# Mutating a nanobody against a RusA family endodeoxyribonuclease

Target sequence: MKLTLPLPPSDNERLIVAWRQRRMILSKKYRDYKTTATSIILEQNPALFTQPLFAPTFENQLPIYIIFYLKDKRRDASDMLKCLLDVMKTLIYTDDKWVVPIFVAPYRIDKENPRVEVEISGGKDYI

Starting nanobody (VHH): EVQLVESGGGLVQAGGSLRLSCVASGIDFDIYFMAWYRQPPGNERDWVATIANGGIRYADSVKGRFTVSRDNAKNTLYLQMNSLEPEDTATYYCWDRDRNIWGQGTLVTVSS

Folding the sequences together gives this model.
Amino acid sequence: MKLTLPLPPSDNERLIVAWRQRRMILSKKYRDYKTTATSIILEQNPALFTQPLFAPTFENQLPIYIIFYLKDKRRDASDMLKCLLDVMKTLIYTDDKWVVPIFVAPYRIDKENPRVEVEISGGKDYI
Amino acid sequence: EVQLVESGGGLVQAGGSLRLSCVASGIDFDIYFMAWYRQPPGNERDWVATIANGGIRYADSVKGRFTVSRDNAKNTLYLQMNSLEPEDTATYYCWDRDRNIWGQGTLVTVSS
């Protein structure tokens, strides 16, 4: 499975304080991102409407291969991983505990088309 | 403290209609990934329909007859079932996929 997604929000933009409930809730920025990313993923992979494709375990871990294309050098790319993994959780895989993020290239700059590219190959078949 | 409660099931004649409701308590529905499943007597649960922020999809067996919708103000998911057939007889469940929570189900019986 190969995906091209918009750059996710930073980790500190995922949650906001809900003062009335005295708890953290998902931010509008994360909610909007999840809507967009979910639409892209489901359009390319309709089987995901029924159930996730992967249920990773310690014995069958799920590598995901990642390349970030940043808009510029101002954004802290290291902070985008949490939102990226969260949007795919329960959509592509049941849980992220045994998901293994692998950065296969240095961060790149593409001002015209900032994005993240992801490849998921089912994990077990590297022999 | 999150719960899903289905209602609207019952006995209906073939060709009839029903609307099922799934009321969620303790959830903010600004983001949702929810589905309807059904379990025919003596069988496994089958996927019926999914509604997510990114789209709506139906099983081939219900396309054109069933419609999923929701009301965010009421935290309620609906399944409108038209042109019901005896093969639609099942216990219908709503599933909050993001939270992995199932309702208790509502029985739909379609008579010939």
């Amino acid at each position: 499975m190969k995906l091209t997604l918009p750059l996710p929000p930073s980790d500190n933009e995922r949650l906001i304080v809900a003062w009335r409930q005295r708890r953290m809730i998902l931010s509008k920025k994360y909610r909007d991102y999840k809507t967009t990313a979910t639409s892209i993923i489901l359009e390319q992979n309709p089987a995901l409407f029924t159930q996730p494709l992967f249920a990773p375990t310690f014995e069958n871990q799920l590598p995901i291969y990642i390349i970030f294309y940043l808009k510029d050098k101002r954004r802290d790319a290291s902070d985008m991983l949490k939102c990226l993994l969260d949007v795919m959780k329960t959509l592509i895989y049941t849980d992220d505990k045994w998901v293994v993020p692998i950065f296969v290239a240095p961060y790149r700059i593409d001002k015209e088309n900032p994005r993240v590219e992801v490849e998921i190959s089912g994990g077990k078949d590297y022999i | 403290e999150v719960q899903l409660v289905e209602s609207g099931g019952g006995l209906v004649q073939a060709g009839g209609s029903l609307r099922l409701s799934c009321v969620a308590s303790g959830i903010d529905f600004d983001i949702y990934f929810m589905a309807w499943y059904r379990q025919p007597p003596g069988n496994e649960r089958d996927w019926v329909a999914t509604i997510a922020n990114g789209g709506i999809r139906y099983a081939d067996s219900v396309k054109g007859r069933f419609t999923v919708s929701r009301d965010n103000a009421k935290n309620t998911l609906y399944l409108q079932m038209n042109s019901l057939e005896p093969e639609d007889t099942a216990t219908y469940y709503c599933w909050d996929r993001d939270r992995n929570i199932w309702g208790q189900g509502t029985l739909v019986t379609v008579s010939s």

The target was a RusA family crossover junction endodeoxyribonuclease from Pricia antarctica, or possibly one domain of it. All structures and binding outcomes here were computed, and none was measured. Residues are numbered sequentially along each chain, not by an antibody scheme.

The site combined a helical surface bearing the target's Arg31, Lys34 and Thr35, the stretch from Leu48 to Pro52, and a loop carrying Thr90 and Leu91. The nanobody met it with its binding loops, CDR1, CDR2 and CDR3, and with framework residues Tyr37 and Trp47. Each variant was made from and compared with the template, meaning the best design so far, initially the starting nanobody.

## Variant 1

Mutating phenylalanine 33 to lysine in CDR1 and aspartate 98 to asparagine in CDR3 weakened predicted binding. The binder's Phe33 had rested against target Leu91, and its Asp98 had formed a salt bridge with target Lys34. The variant could not be placed reliably, so its contacts were unknown. Either putting a charge beside a leucine or neutralizing half of an ion pair could have been responsible.

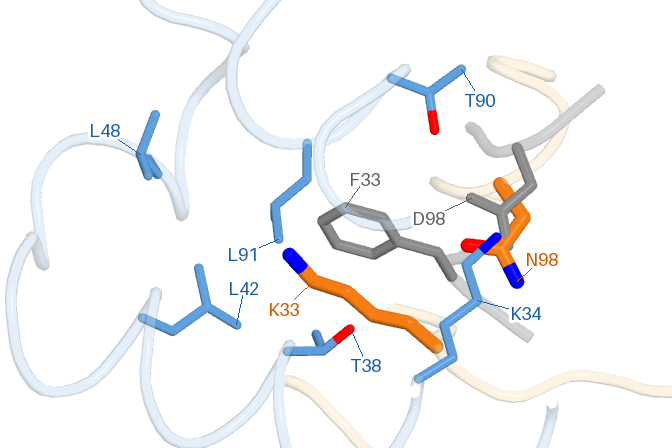
Phenylalanine 33 to lysine and aspartate 98 to asparagine, with old side chains gray, new ones orange, and target residues including Lys34 and Leu91 blue. Here and below, any dashes link polar atoms that lie close in one sampled model; only those that persist from model to model count as bonds in the text.

## Variant 2

Glycine 54 to leucine and arginine 57 to leucine, both in CDR2, gave a poorer predicted binder. In the template, Gly54 grazed target Ser39 and Arg57 lay against target Phe49. No dependable pose emerged to show whether added bulk at 54 or the shorter, branched side chain at 57 was at fault.

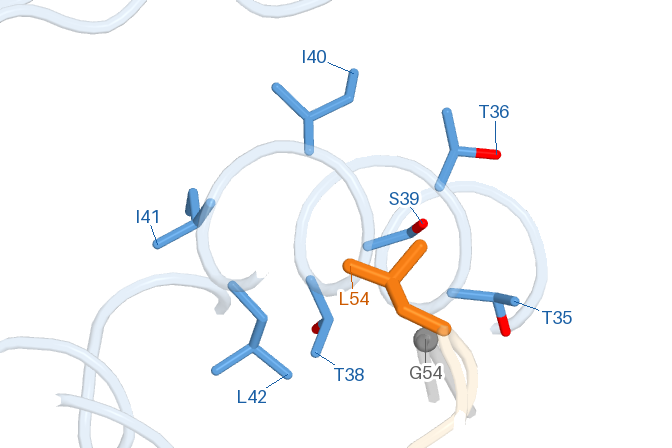
Glycine 54 to leucine, overlaid on the template's pose near target Thr35, Ser39 and Leu42.

## Variant 3

With glycine 55 to arginine in CDR2 and arginine 97 to glutamine in CDR3, the modelled interface deteriorated. Binder Gly55 had only brushed target Phe49. Binder Arg97, however, had hydrogen bonded to the backbone of target Leu48, Phe49, Thr90 and Leu91 while lying against Gln51 and Pro52. Losing that network could explain the variant's uncertain placement, although the large new residue at 55 might also have interfered.

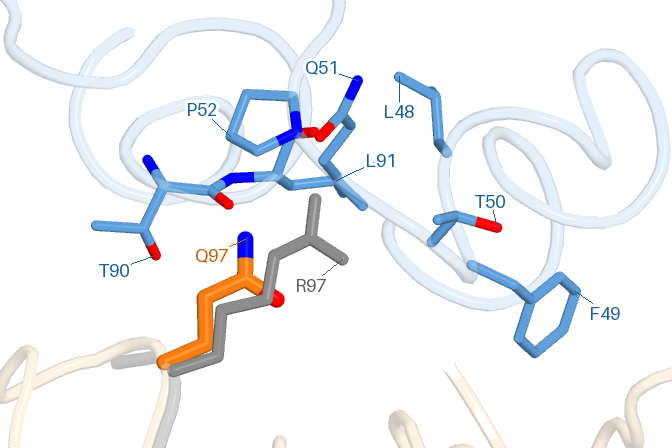
Arginine 97 to glutamine, overlaid on the template's pose among target Leu48, Phe49, Thr90 and Leu91.

## Variant 4

Threonine 50 to histidine and glycine 54 to lysine, both in CDR2, left predicted binding about the same. The nanobody adopted a different pose. Its Thr50 had touched target Phe49 and hydrogen bonded to that residue's backbone, whereas His50 touched and hydrogen bonded to target Ser39. Position 54 shifted its glancing contact from target Ser39 to Thr36. One polar contact apparently made up for another, and the template was retained.

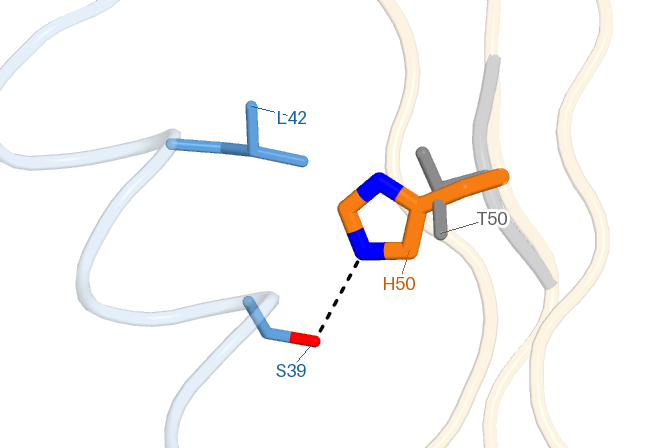
Threonine 50 to histidine near target Ser39 and Leu42, with the old binder overlaid on the new pose.

## Variant 5

Changing arginine 97 to lysine alone made the modelled interaction weaker, with no trustworthy pose. The positive charge survived, so charge was evidently not enough. Arginine's flat guanidinium group can donate hydrogen bonds to several backbone carbonyls at once, and lysine's compact amine probably could not span the target's Phe49 and Thr90 segments.

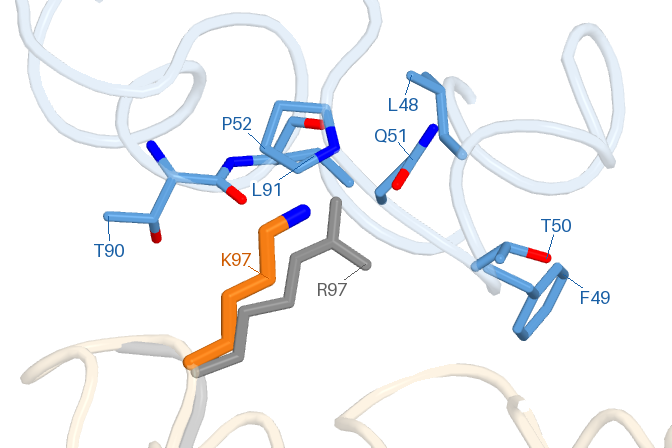
Arginine 97 to lysine, superimposed on the template's pose beside target Phe49 and Thr90.

## Variant 6

The variant combining glycine 54 to asparagine with arginine 97 to glycine was predicted to bind more weakly. Its position on the target was unresolved. Glycine at 97 left no side chain to reach the target backbone, plausibly a greater loss than disturbing Gly54's faint contact with target Ser39, though the effects were not separated.

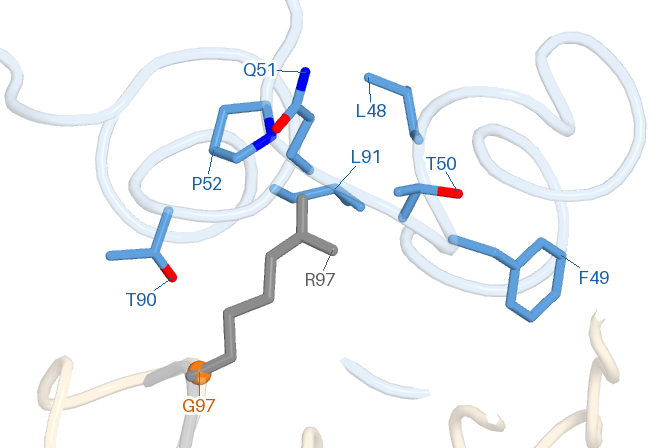
Arginine 97 to glycine, overlaid on the template's pose near target Leu48, Pro52 and Leu91.

## Variant 7

Arginine 97 to phenylalanine produced a poorer predicted binder that lacked a convincing pose. An aromatic ring is flat like a guanidinium group and might in principle rest against target Pro52, but it cannot supply the hydrogen bonds. The result suggested that nonpolar packing was no substitute here.

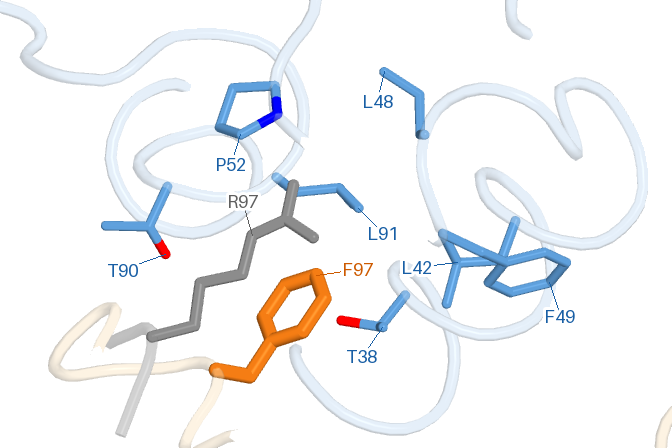
Arginine 97 to phenylalanine, with target Leu42, Phe49, Pro52 and Leu91.

## Variant 8

After isoleucine 31 to valine in CDR1 and arginine 97 to serine, predicted binding was weaker. Binder Ile31 had leaned on target Arg31 and Lys34, whose long side chains offer nonpolar surface below their charged tips. Valine may have covered less of it, and serine was probably too short for arginine's hydrogen bonds, but no reliable structure was available to check.

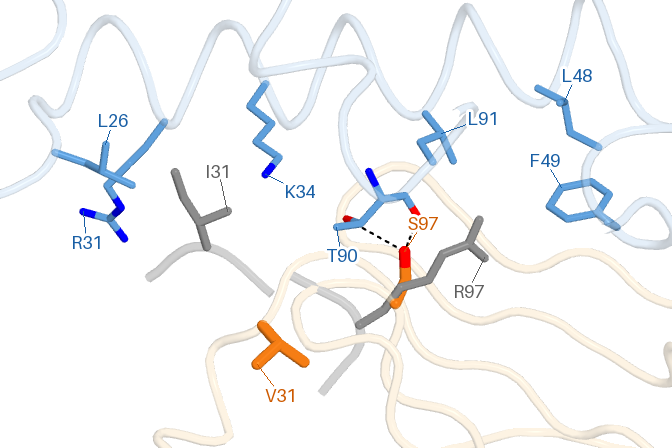
Isoleucine 31 to valine and arginine 97 to serine, with target Arg31, Lys34, Phe49 and Thr90.

## Variant 9

Pairing arginine 57 to serine with arginine 97 to serine caused the modelled interface to deteriorate. Both binder arginines had engaged target Phe49, the first by packing and the second through its backbone. The variant had no well-defined pose, and the change at 97 may have been sufficient to explain that.

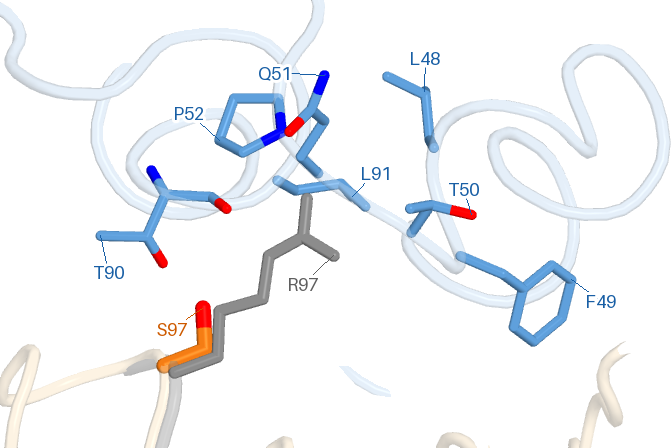
Arginine 97 to serine, placed on the template's pose near target Phe49, Gln51 and Thr90.

## Variant 10

Arginine 97 to valine weakened the modelled interaction and left the nanobody's placement uncertain. Valine is short, branched and nonpolar, so it presumably lacked both the reach and the donors needed to link the target's backbone segments.

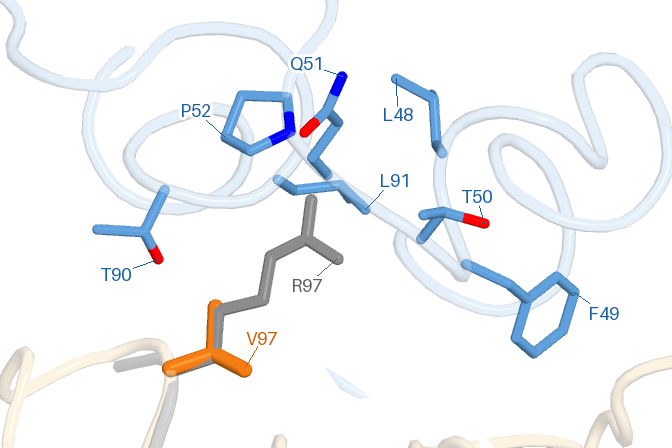
Arginine 97 to valine, superimposed on the template's pose among target Leu48, Phe49 and Leu91.

## Variant 11

With arginine 97 to tryptophan, the nanobody was predicted to bind more weakly, and no credible pose was found. Tryptophan offers size and a ring NH donor, but its rigid indole probably could not reproduce arginine's spread of hydrogen bonds.

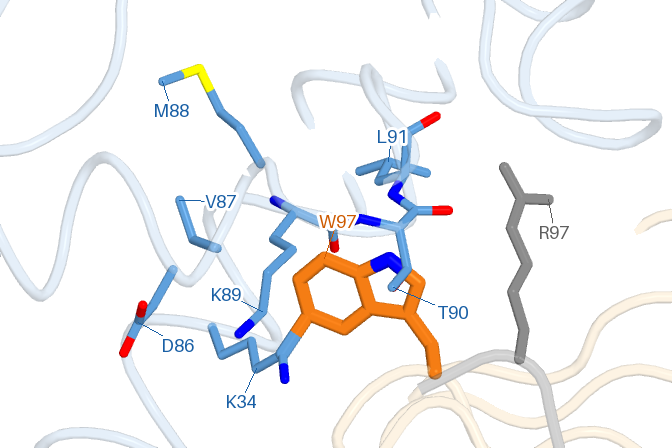
Arginine 97 to tryptophan, with target Lys34 and the stretch from Asp86 to Leu91.

## Variant 12

Mutating phenylalanine 33 to isoleucine strengthened predicted binding. Binder Ile33 kept the contact with target Leu91 and added one with Thr38, while binder Asn53 gained a hydrogen bond to target Thr35. A smaller, branched hydrophobic residue may have fitted better between the leucine and the threonine, letting CDR2 settle against the helix. This variant became the template.

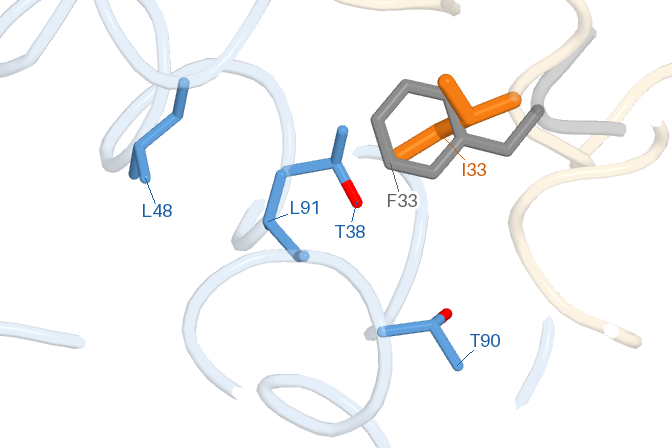
Phenylalanine 33 to isoleucine, with target Thr38, Leu48, Thr90 and Leu91.

## Variant 13

With glycine 54 to threonine in CDR2 and asparagine 100 to arginine in CDR3, the modelled interface improved. Binder Thr54 sat against target Ser39, which glycine had only skimmed. Binder Asn100 had made no lasting contact, whereas Arg100 lay against target Thr90 and formed a salt bridge with Asp95.

Elsewhere, binder Ile27 and Asp28 picked up contacts with target Ile25 and Arg31 respectively, and binder Asn53 lost its hydrogen bond to target Thr35. Fuller packing and complementary charge could each have contributed. Both mutations were carried forward alongside Ile33.

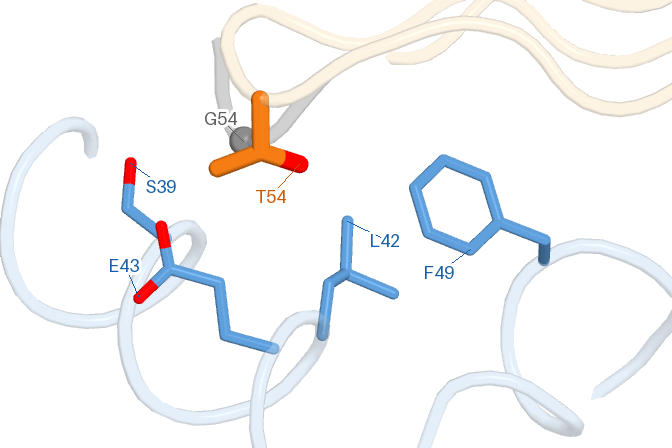
Glycine 54 to threonine, with target Ser39, Leu42, Glu43 and Phe49.

## Variant 14

Arginine 57 to methionine left the modelled interaction essentially unchanged. In this template, Arg57 touched target Phe49 and hydrogen bonded to the backbone of Pro46. Methionine packed against both, and binder Arg100 gained a hydrogen bond to the backbone of target Thr94. The charge at 57 therefore seemed dispensable, but the mutation was not adopted.

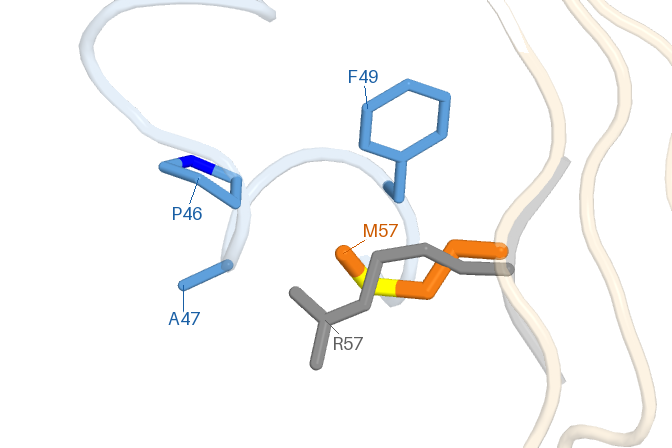
Arginine 57 to methionine, with target Pro46, Ala47 and Phe49.

## Variant 15

Arginine 97 to glutamine, this time alone, gave a far poorer predicted binder with no reliable pose. The template's Arg97 had its original network plus a hydrogen bond from its own backbone to target Thr90. Glutamine can donate hydrogen bonds, but it is shorter and neutral, and the gains elsewhere apparently could not compensate.

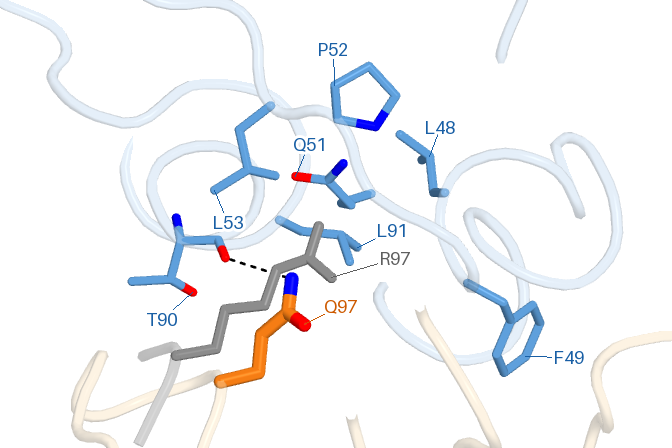
Arginine 97 to glutamine, with target Leu48, Phe49, Pro52, Thr90 and Leu91.

## Variant 16

Following isoleucine 27 to valine in CDR1 and arginine 97 to tyrosine, predicted binding was much weaker. Shortening binder Ile27 may have loosened its contact with target Ile25, though the complex was too uncertain to tell. Given the single mutations at 97, exchanging the guanidinium group for a phenol was the likelier cause.

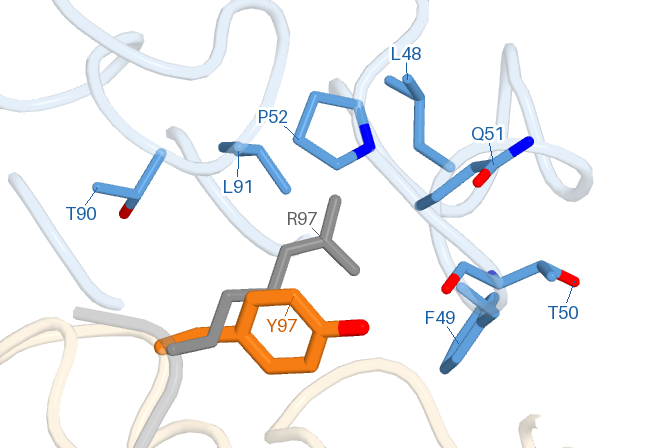
Arginine 97 to tyrosine, overlaid on the template's pose near target Phe49, Pro52 and Thr90.

## Variant 17

Isoleucine 33 to glutamate together with arginine 57 to tyrosine made the modelled interface deteriorate sharply. The template's Ile33 had rested on target Thr38, and its Arg57 had engaged target Pro46 and Phe49. The variant could not be positioned with confidence. As with lysine earlier, a charge at 33 may have been costly in largely nonpolar surroundings, but neither charged residue was tested alone.

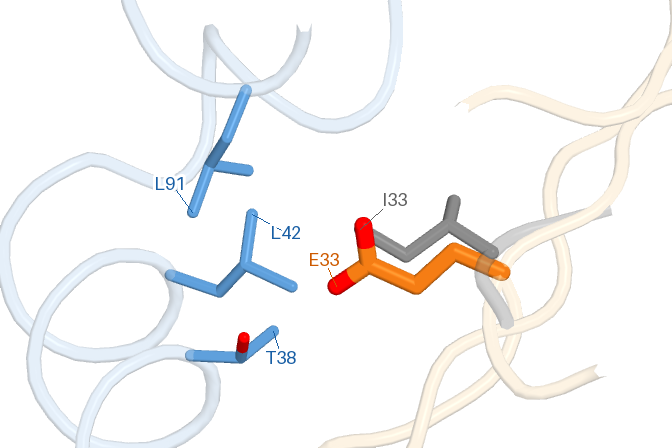
Isoleucine 33 to glutamate, placed on the template's pose beside target Thr38, Leu42 and Leu91.

## Variant 18

The variant carrying tyrosine 32 to phenylalanine in CDR1 and threonine 50 to valine in CDR2 was predicted to bind far more weakly. Each mutation removed a hydroxyl group. Binder Phe32 pressed against target Lys34, which tyrosine had hardly reached. Binder Val50 touched target Phe49 and Thr50 but lacked threonine's hydrogen bond to the Phe49 backbone, and binder Ile27 lost contact with target Ile25.

Covering a backbone polar group without giving it a partner may have been expensive. Histidine at 50 had been tolerated in variant 4, but it found another partner in another pose. A contribution from position 32 could not be excluded.

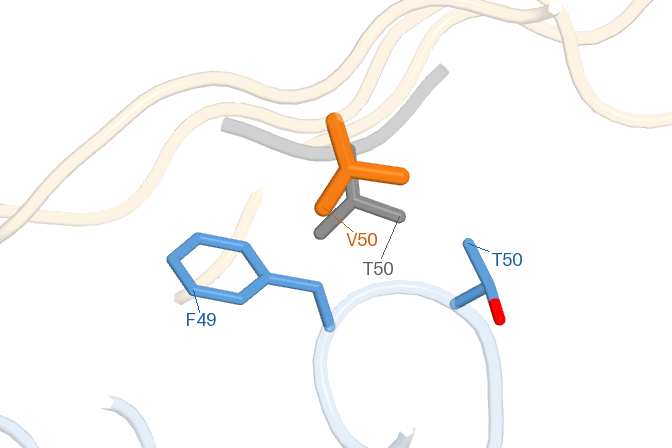
Binder threonine 50 to valine, with target Phe49 and Thr50.

## Variant 19

Glycine 55 to serine and arginine 57 to glycine, both in CDR2, gave a far better predicted binder. Ser55 now lay against target Phe49, while Gly57 only grazed it. Binder Ile33, Trp47 and Asn53 gained packing with target Leu91, Phe49 and Lys34 respectively.

In exchange, binder Thr54 left target Ser39, the backbone of binder Arg97 lost its hydrogen bond to target Thr90, and binder Asp98 lost its salt bridge with target Lys34. Removing a long side chain while adding a small one nearby may have let the nanobody sit more snugly around Phe49, though the contacts alone did not explain so large a gain. Neither mutation was isolated, and both were kept.

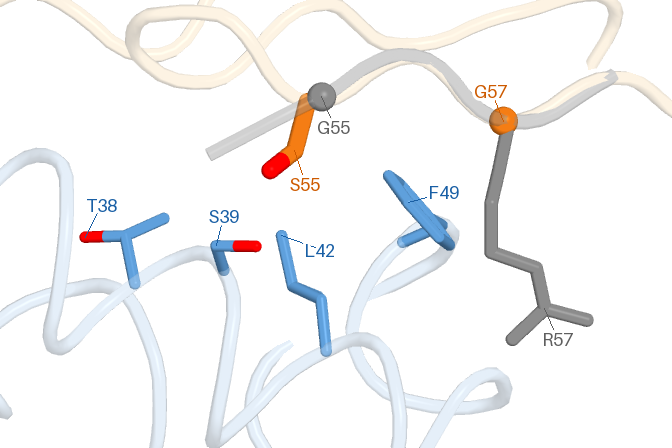
Glycine 55 to serine and arginine 57 to glycine near target Leu42 and Phe49, with the old binder overlaid on the new pose.

## The final design

Variant 19 was the best overall and was predicted to bind far more tightly than the starting nanobody. It differed from the start at Ile33, Thr54, Ser55, Gly57 and Arg100.

Final sequence: EVQLVESGGGLVQAGGSLRLSCVASGIDFDIYIMAWYRQPPGNERDWVATIANTSIGYADSVKGRFTVSRDNAKNTLYLQMNSLEPEDTATYYCWDRDRRIWGQGTLVTVSS

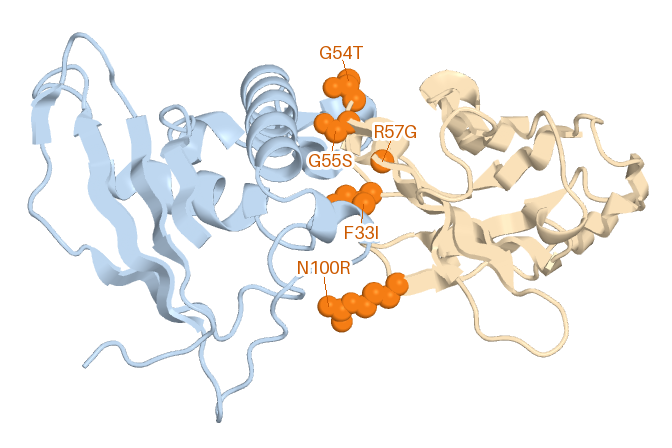
The whole final complex, with the target pale blue, the binder pale orange and side chains that differ from the start as orange spheres.

## What this target wants from a binder

Above all, the predictions favored arginine at binder position 97, hydrogen bonding to the backbone of target Leu48, Phe49, Thr90 and Leu91. At 33 they preferred isoleucine to phenylalanine as a hydrophobic partner for target Leu91.

Around target Phe49, they favored a compact CDR2, with Ser55 and Gly57 as a pair and a hydrogen-bonding residue such as threonine at 50. The binder's Trp47 added packing there, and its Tyr37 bonded to the backbone of target Thr50, although neither was varied.

The rest of the final modelled interface was largely polar. Binder Asp28 formed salt bridges with target Arg23 and Arg31, and binder Asp30 with Arg31, flanked by packing from the binder's Ile27 and Ile31. Binder Asn53 and Thr54 met target Thr35, while binder Asp98 and Arg100 hydrogen bonded to target Thr90 and the Thr94 backbone respectively. Thr54 and Arg100 were supported only as a pair.

The predictions argued most clearly against replacing Arg97, even with lysine. More tentatively, because the evidence came from paired mutations, they disfavored a charge at 33 and the joint removal of the hydroxyl groups at 32 and 50.